Designing an antibody Fv against an ATP synthase delta/epsilon domain

The starting design was an antibody Fv that lay across several strands and a loop of its target, an ATP synthase F1 complex delta/epsilon subunit N-terminal domain-containing protein from the Parcubacteria group.

Target sequence: MLRLIVAQVDKTLFEGEITQVTCPGEMGDLTVLSHHAPLVTPLRAGELKIVDHEGVETYIKVTGGILEVGSNTATILL

Starting design: VH: QVKLVQSGAEVKKPGASVKVSCKASGYTFTDYDIAWVRQAPGQGLEWIGEIDPEDGDTNYAQKFQGRATMTADTSTSTVYMELSSLRSEDTAVYYCARVYDDGYYLYVWGQGTTVTVSS VL: DIQMTQSPSSLSASVGDRVTITCQASQDNGAYANWYQQKPGKAPKLLIYYNQARLSGVPSRFSGSGSGTDYTFTISSLQPEDIATYYCQQYDNNPWTFGGGTKVEIK

Backbone model:
């Protein structure tokens, strides 16, 4: 499982355990699963696609931000 | 596939009680609360309460405190909602819905149970 | 209990119009709004949760935003299939309360 946090200043937009998140990176979309190698990358405008453990898919619009991937965590600061 | 199936329509007289069932399938029954929401004819949605099937803990809207009783049977994966001392204004469609723990939102709903209270 | 004041109670708009529905909570509680669509004879359908998270299968013309006491739901280009009643729901305090609903019609 992957712990996802999507936040902006003083407000969490999403927090939970997921199976994957697909993010609009500047070099193209990238998908983060559990055990993904560490990285930090800027995001372009687009949508996050989140998939939970039951396969429920959710979209969150973003105008940019920073993706940080760590030990089974992904943090997206908008 | 996550699914909630409710018992059939009921016709009751004022002063009686009604017990509506909600059978869950397609997931681990004890992992999620079940909420009950009703809708009177031509009216909006009204939250009644919820039950945690793991330990039977309940939480009721103040309006229904003392009249609503929710129980869970883990052996049949079924939640029950009983409403006592029925009045004509309790005429409504009663829905169960699974409460998601990461947002407290109602994504999976039962089909609804029509309860009619008439003299 | 927190009251959710939803407005308007009804509206009529043309296909292609931008439709905006608002909900106002009686207290600033740091809550999130969920938005449901309901068609006659059907259970409500969740469209948006956490103010802005849109479920797959819900068209991208539906969106939400808000903070504090003020929450907004928008249909960017109204379609004939969007005729329904829309409800906000806040999650923060017990009980969880619904707005009074907004009936959307095509004129």
């Amino acid at each position: 499982m992957l712990r996802l946090i999507v936040a902006q200043v003083d407000k969490t937009l999403f927090e939970g355990e997921i199976t994957q998140v697909t993010c609009p990176g500047e070099m193209g979309d990238l998908t983060v699963l559990s055990h993904h190698a560490p990285l930090v990358t800027p995001l372009r405008a687009g949508e996050l696609k989140i998939v939970d453990h039951e396969g429920v898919e959710t979209y969150i619009k973003v105008t940019g931000g920073i993706l940080e991937v760590g030990s089974n965590t992904a943090t997206i600061l908008l | 596939q996550v699914k909630l199936v409710q018992s059939g329509a009921e016709v009751k007289k004022p002063g009686a009680s009604v017990k509506v069932s909600c059978k869950a399938s397609g997931y681990t029954f004890t992992d999620y609360d079940i909420a009950w929401v009703r809708q009177a004819p031509g009216q909006g949605l009204e939250w009644i309460g919820e039950i945690d099937p793991e330990d039977g803990d309940t939480n009721y809207a103040q309006k229904f405190q003392g009249r609503a009783t929710m129980t869970a049977d883990t052996s049949t994966s079924t939640v029950y909602m009983e409403l006592s001392s029925l009045r004509s204004e309790d005429t409504a469609v009663y829905y169960c819905a699974r409460v998601y723990d990461d947002g407290y939102y109602l994504y999976v709903w039962g089909q609804g149970t029509t309860v009619t209270v008439s003299s | 209990d927190i009251q959710m004041t939803q407005s308007p109670s009804s509206l009529s708009a043309s296909v292609g119009d931008r439709v905006t529905i608002t909900c106002q909570a009686s207290q600033d509680n740091g809550a999130y709004a969920n938005w449901y669509q309901q068609k006659p004879g059907k259970a409500p359908k969740l469209l948006i949760y956490y103010n802005q998270a849109r479920l797959s299968g819900v068209p991208s013309r539906f969106s939400g935003s808000g903070s504090g006491t003020d929450y907004t739901f928008t249909i960017s280009s109204l379609q004939p299939e969007d005729i329904a009643t829309y409800y906000c729901q806040q999650y923060d305090n017990n009980p969880w309360t619904f707005g009074g609903g907004t009936k959307v019609e095509i004129k």

All structures and binding outcomes here were computed, not measured. Numbering runs sequentially along each chain, and residues marked heavy or light are the antibody's.

In CDR-L2, light Arg54 and Ser56 paired backbone to backbone with target Tyr59 and Glu57, and the arginine formed a salt bridge with target Glu47. Light Tyr32, Tyr49, Tyr50 and Ala53 rested against target Lys11, Thr58, Phe14 and Ile60, respectively. Around the loop, heavy Tyr32 hydrogen-bonded to target His53, heavy Arg98 paired with target Glu54, and heavy Tyr107 leaned on target Val56.

1. When heavy Y100R and light Q52L were introduced into the starting design, predicted binding improved. Heavy Tyr100 had only grazed target Glu54, whereas the arginine formed a salt bridge with target Asp52. Light Leu52 replaced a loosely engaged glutamine and settled against hydrophobic target Leu13 and Ile60. Either substitution could have helped, and the pair became the baseline.

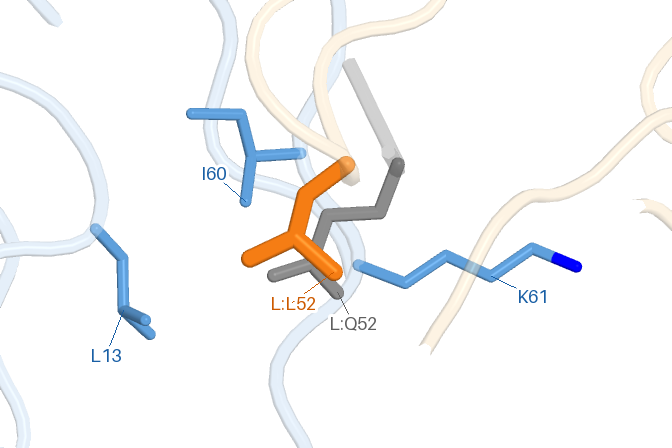
Light Q52L, with the old side chain gray, the new one orange, and target Leu13, Ile60 and Lys61 blue. The close-ups each come from a single predicted structure, whose polar contacts are dashed; a bond that most other predictions lack is treated as absent in the text.

2. For light A53I, the computation gave much weaker binding. The alanine had sat against target Ile60, and the variant could not be placed reliably. A branched side chain may have been too bulky there, and the alanine stayed.

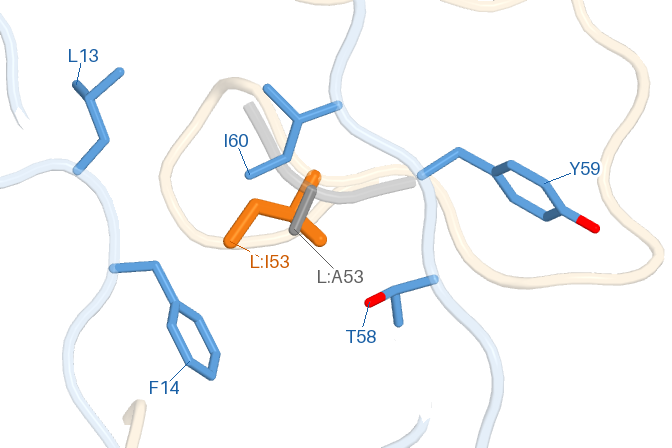
Light A53I beside target Phe14, Thr58 and Ile60.

3. A variant with heavy G103Y and light Y32N was expected to bind more tightly than the baseline. Where glycine had made no lasting contact, heavy Tyr103 lay against target Phe14 and Gly16 and hydrogen-bonded to the backbone of target Glu17. Light Asn32 gave up the tyrosine's contacts with target Thr12 and Leu13. The new ring plausibly outweighed that loss, though neither substitution was tested alone. Both were carried forward.

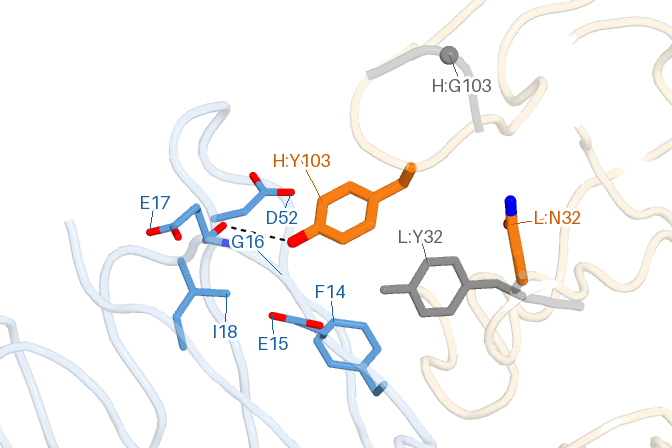
Heavy G103Y and light Y32N, with the old binder overlaid on the new pose and target Phe14, Gly16 and Glu17 shown.

4. With light L52V and L55E introduced, predicted binding declined sharply. Light Leu52 had nestled among target Val6, Leu13 and Ile60, and light Leu55 against target Thr58. No dependable pose emerged, so it is only an inference that shortening one and charging the other spoiled this packing. Both leucines were retained.

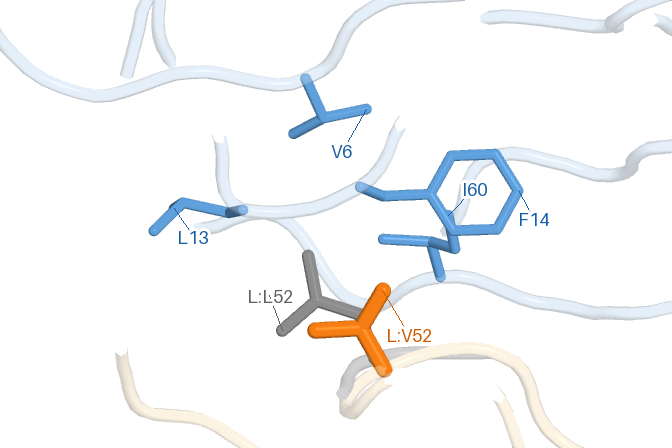
Light L52V, overlaid on the earlier design's pose, near target Val6, Leu13 and Ile60.

5. Computed binding for heavy R100I was far weaker. The arginine had by now formed salt bridges with target Asp52 and Glu54, while isoleucine found no stable partner. This acidic patch appeared to favor a long, positive side chain, and the arginine remained.

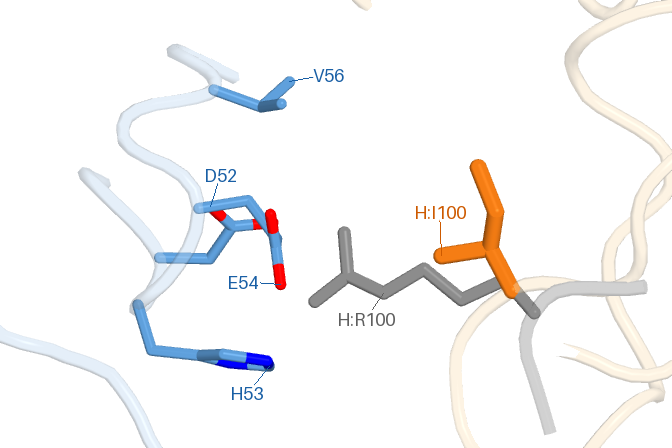
Heavy R100I near target Asp52, His53 and Glu54.

6. The light Y49R variant was expected to bind much more weakly than the baseline. At this framework position, arginine still touched target Thr58 but lost the tyrosine's hydrogen bond to it, and contacts with target Leu13, Phe14 and Gly16 fell away elsewhere. The tyrosine, which was kept, probably helped seat its neighbors.

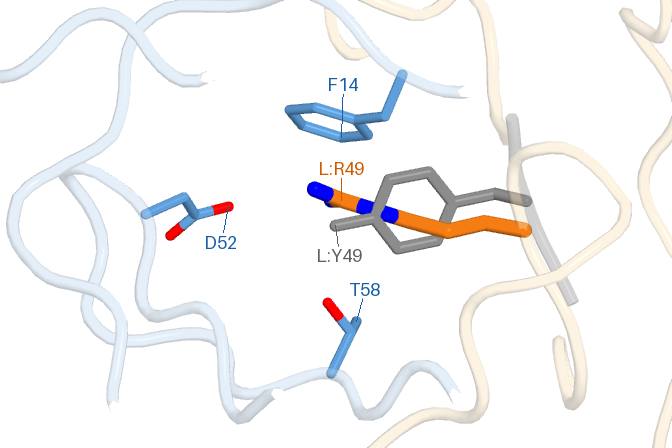
Light Y49R with target Phe14, Asp52 and Thr58.

7. When heavy D102Q was introduced, predicted binding held about steady. The aspartate had merely brushed target His53, whereas glutamine lay against target Glu17 and hydrogen-bonded to its backbone. Losses elsewhere, including heavy Tyr103 against target Gly16, may have offset the gain. The baseline was unchanged.

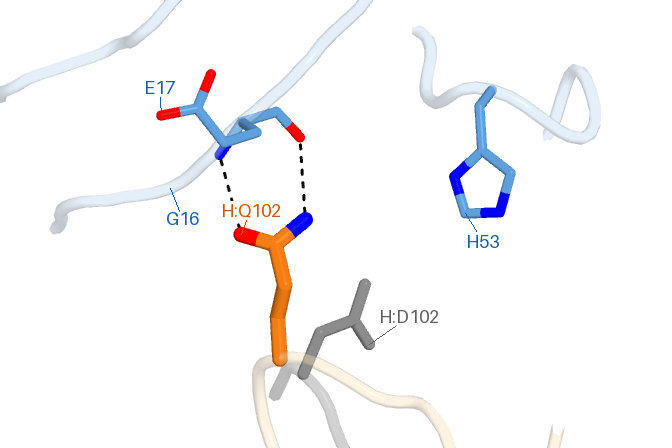
Heavy D102Q near target Gly16, Glu17 and His53.

8. For light L52M with R54Y, the computation gave much weaker binding. Methionine kept contact with target Leu13 and Ile60 but not Val6. Tyrosine preserved the backbone pairing with target Tyr59 and reached target Lys61, yet offered target Glu47 a hydrogen bond in place of a salt bridge. The lost charge was a plausible cause, though this round did not isolate it. Neither substitution was kept.

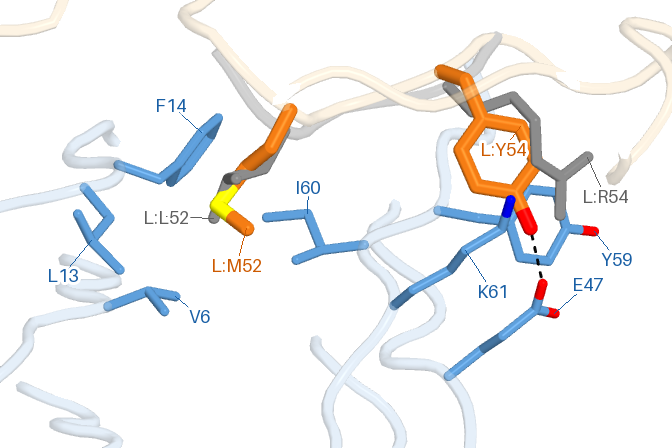
Light R54Y and L52M with target Leu13, Glu47, Tyr59 and Ile60.

9. The light A53F variant was expected to bind far more weakly. Alanine had touched target Phe14, and the ring also reached target Ile50, Thr58 and Ile60. However, light Tyr49 and Asn51 lost their hydrogen bonds to the target. Together with the isoleucine result, this suggested that bulk here displaced neighboring contacts, and alanine stayed.

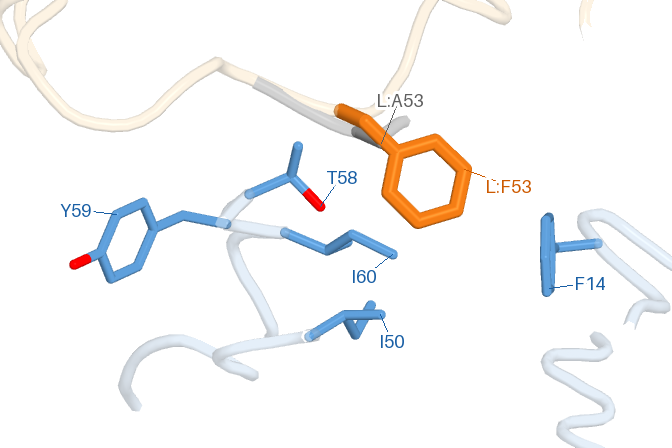
Light A53F among target Phe14, Ile50, Thr58 and Ile60.

10. When light N51D was introduced, predicted binding improved. The asparagine had hydrogen-bonded to the backbone of target Leu13, while aspartate made no persistent contact, so its own contacts did not explain the result. The benefit may have been indirect, since light Tyr50 gained packing against target Leu13 and a hydrogen bond to the backbone of target Glu15. Although heavy Asp102 now sat near the like-charged target Asp52, this variant became the baseline.

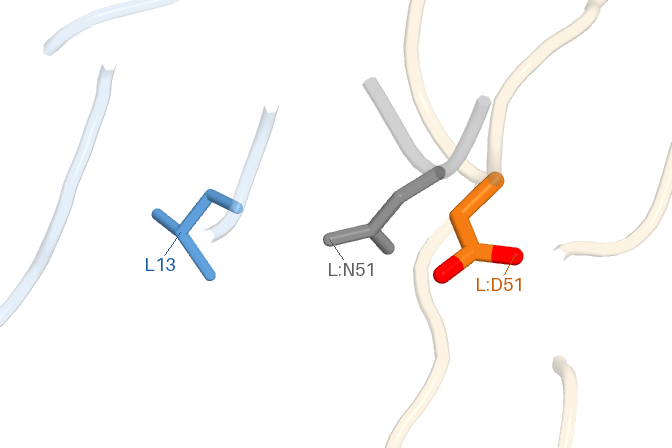
Light N51D beside target Leu13.

11. Computed binding for light R54V was much weaker. Valine maintained the backbone pairing with target Tyr59 but lost the arginine's packing against that residue and its salt bridge with target Glu47. Backbone pairing alone seemed insufficient, and the substitution was dropped.

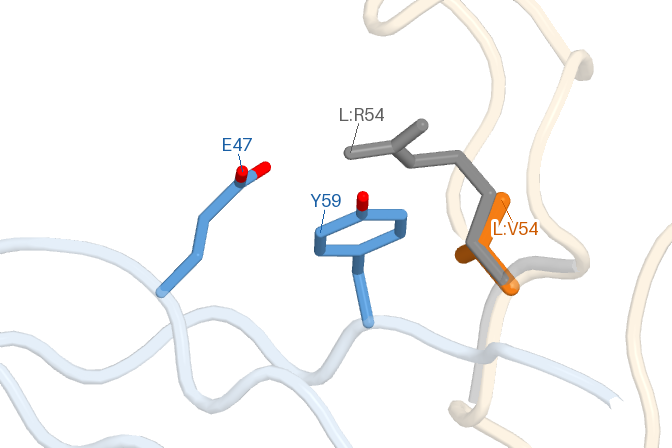
Light R54V with target Glu47 and Tyr59.

12. The light R54S variant was expected to bind far more weakly than the baseline. Serine, too, kept only the backbone bond to target Tyr59, and a new salt bridge between light Asp51 and target Lys11 did not compensate. Polar or nonpolar, a short side chain apparently could not stand in for the arginine, which remained.

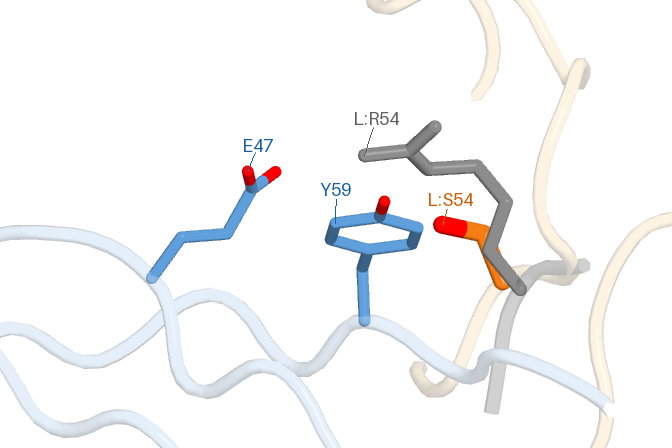
Light R54S with target Glu47 and Tyr59.

13. With heavy R100K and Y103R introduced, predicted binding fell steeply. Lysine preserved the salt bridges with target Asp52 and Glu54, but heavy Arg103 left target Phe14 and Gly16 and only skimmed target Glu15. Heavy Tyr32 also let go of target Glu54. The missing ring was a likely contributor, although the lysine could not be cleared, and neither was adopted.

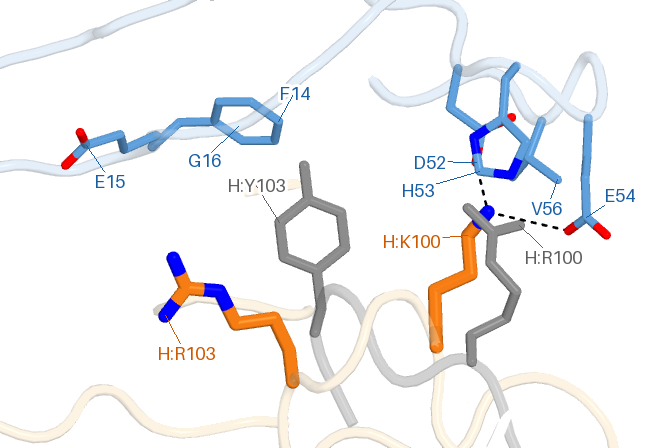
Heavy R100K and Y103R near target Phe14, Gly16, Asp52 and Glu54.

14. For heavy R100Y with light D51N, both returns to starting residues, the computation gave much weaker binding. Tyrosine hydrogen-bonded to target Asp52 and touched target His53, but lacked the arginine's salt bridges. Light Asn51, like the aspartate, had no lasting contact, and light Tyr50 lost its bond to target Glu15. Either reversal could have contributed, and the baseline stood.

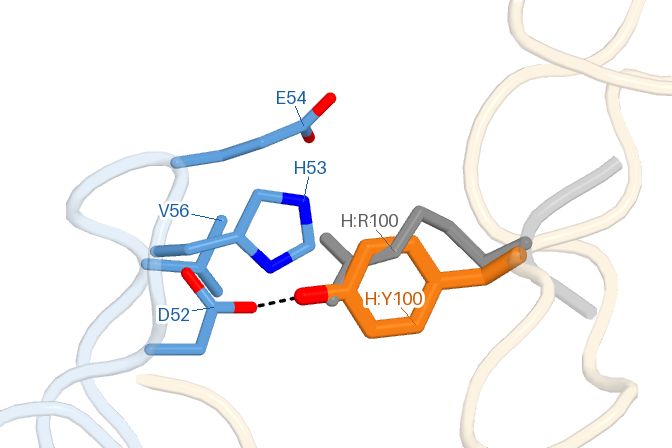
Heavy R100Y near target Asp52, His53 and Glu54.

15. A variant with heavy Y103S and light L52F was expected to bind much more weakly. Serine lost the tyrosine's hold on target Phe14 and Gly16, while phenylalanine kept the leucine's contact with target Leu13 but not Ile60. Heavy Arg100 also lost its salt bridge with target Glu54. Poorer packing at either site could account for the decline, and both substitutions were discarded.

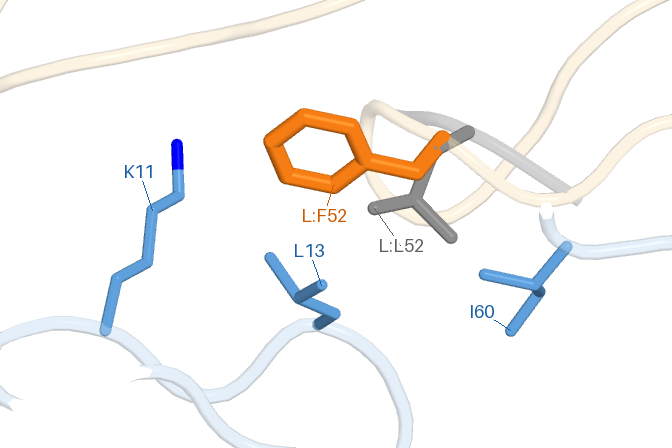
Light L52F beside target Lys11, Leu13 and Ile60.

16. When heavy Y105F was introduced, predicted binding was essentially unaltered. The tyrosine had scarcely reached target Asp52 and Val56, and phenylalanine made no consistent contact. The hydroxyl seemed to matter little, and the baseline kept its tyrosine.

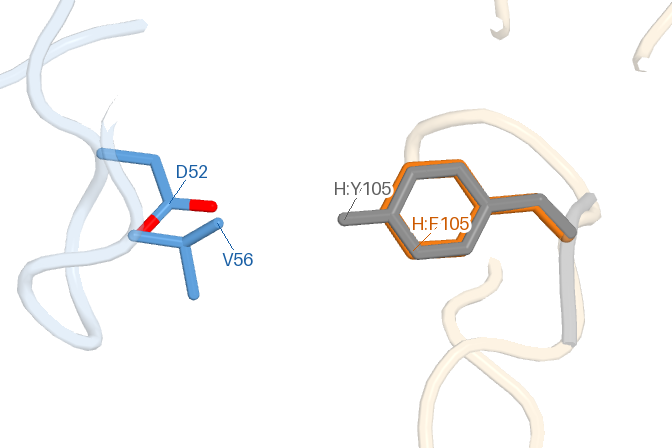
Heavy Y105F near target Asp52 and Val56.

17. Computed binding for heavy R98N with light R54L was far weaker. The arginines had formed salt bridges with target Glu54 and Glu47, respectively, and the variant had no trustworthy pose. Removing these charges probably cost it its anchorage, though their shares could not be separated. Neither substitution was kept.

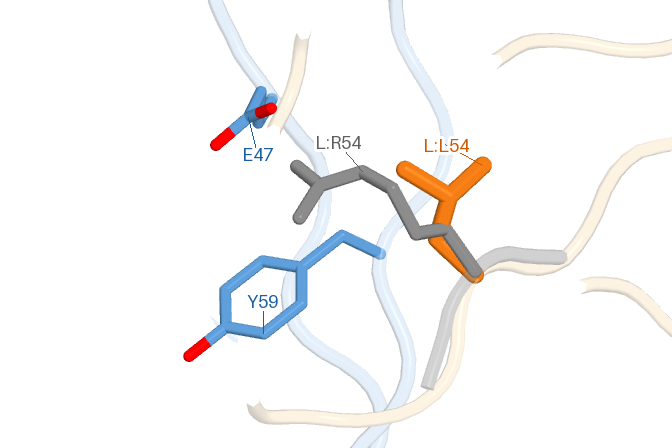
Light R54L with target Glu47 and Tyr59.

The best design was the baseline set in round 10, carrying heavy Y100R and G103Y with light Y32N, N51D and Q52L. It was predicted to bind far better than the start, with a confidently modelled interface.

Final design: VH: QVKLVQSGAEVKKPGASVKVSCKASGYTFTDYDIAWVRQAPGQGLEWIGEIDPEDGDTNYAQKFQGRATMTADTSTSTVYMELSSLRSEDTAVYYCARVRDDYYYLYVWGQGTTVTVSS VL: DIQMTQSPSSLSASVGDRVTITCQASQDNGANANWYQQKPGKAPKLLIYYDLARLSGVPSRFSGSGSGTDYTFTISSLQPEDIATYYCQQYDNNPWTFGGGTKVEIK

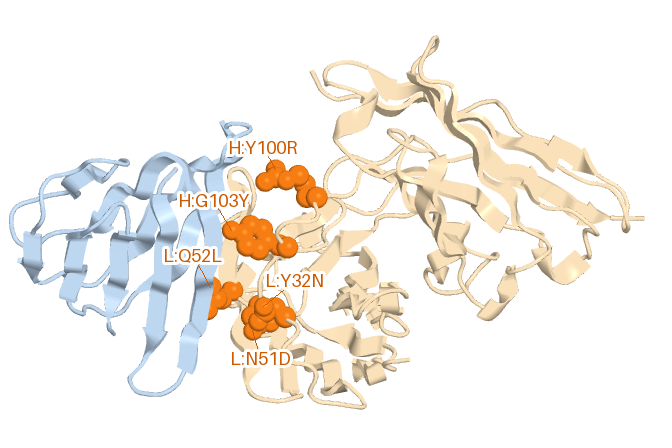
The final complex, with the target pale blue, the antibody pale orange, and side chains that differ from the start as orange spheres.

So what did this target want? The predictions favored positive side chains facing its acidic residues: light Arg54 at target Glu47, heavy Arg100 at target Asp52 and Glu54, and, less directly tested, heavy Arg98 at target Glu54. They favored CDR-L2 paired along the target's strand, with a small alanine at light 53 and a hydrogen-bonding tyrosine at light 49. Aspartate at light 51 helped, apparently indirectly. Paired substitutions also pointed to leucine at light 52, against target Leu13 and Ile60, and tyrosine at heavy 103, against target Phe14 and Gly16. The changes to avoid were neutralizing the arginines, removing those tyrosine rings and enlarging light 53, even when a larger residue touched more of the target.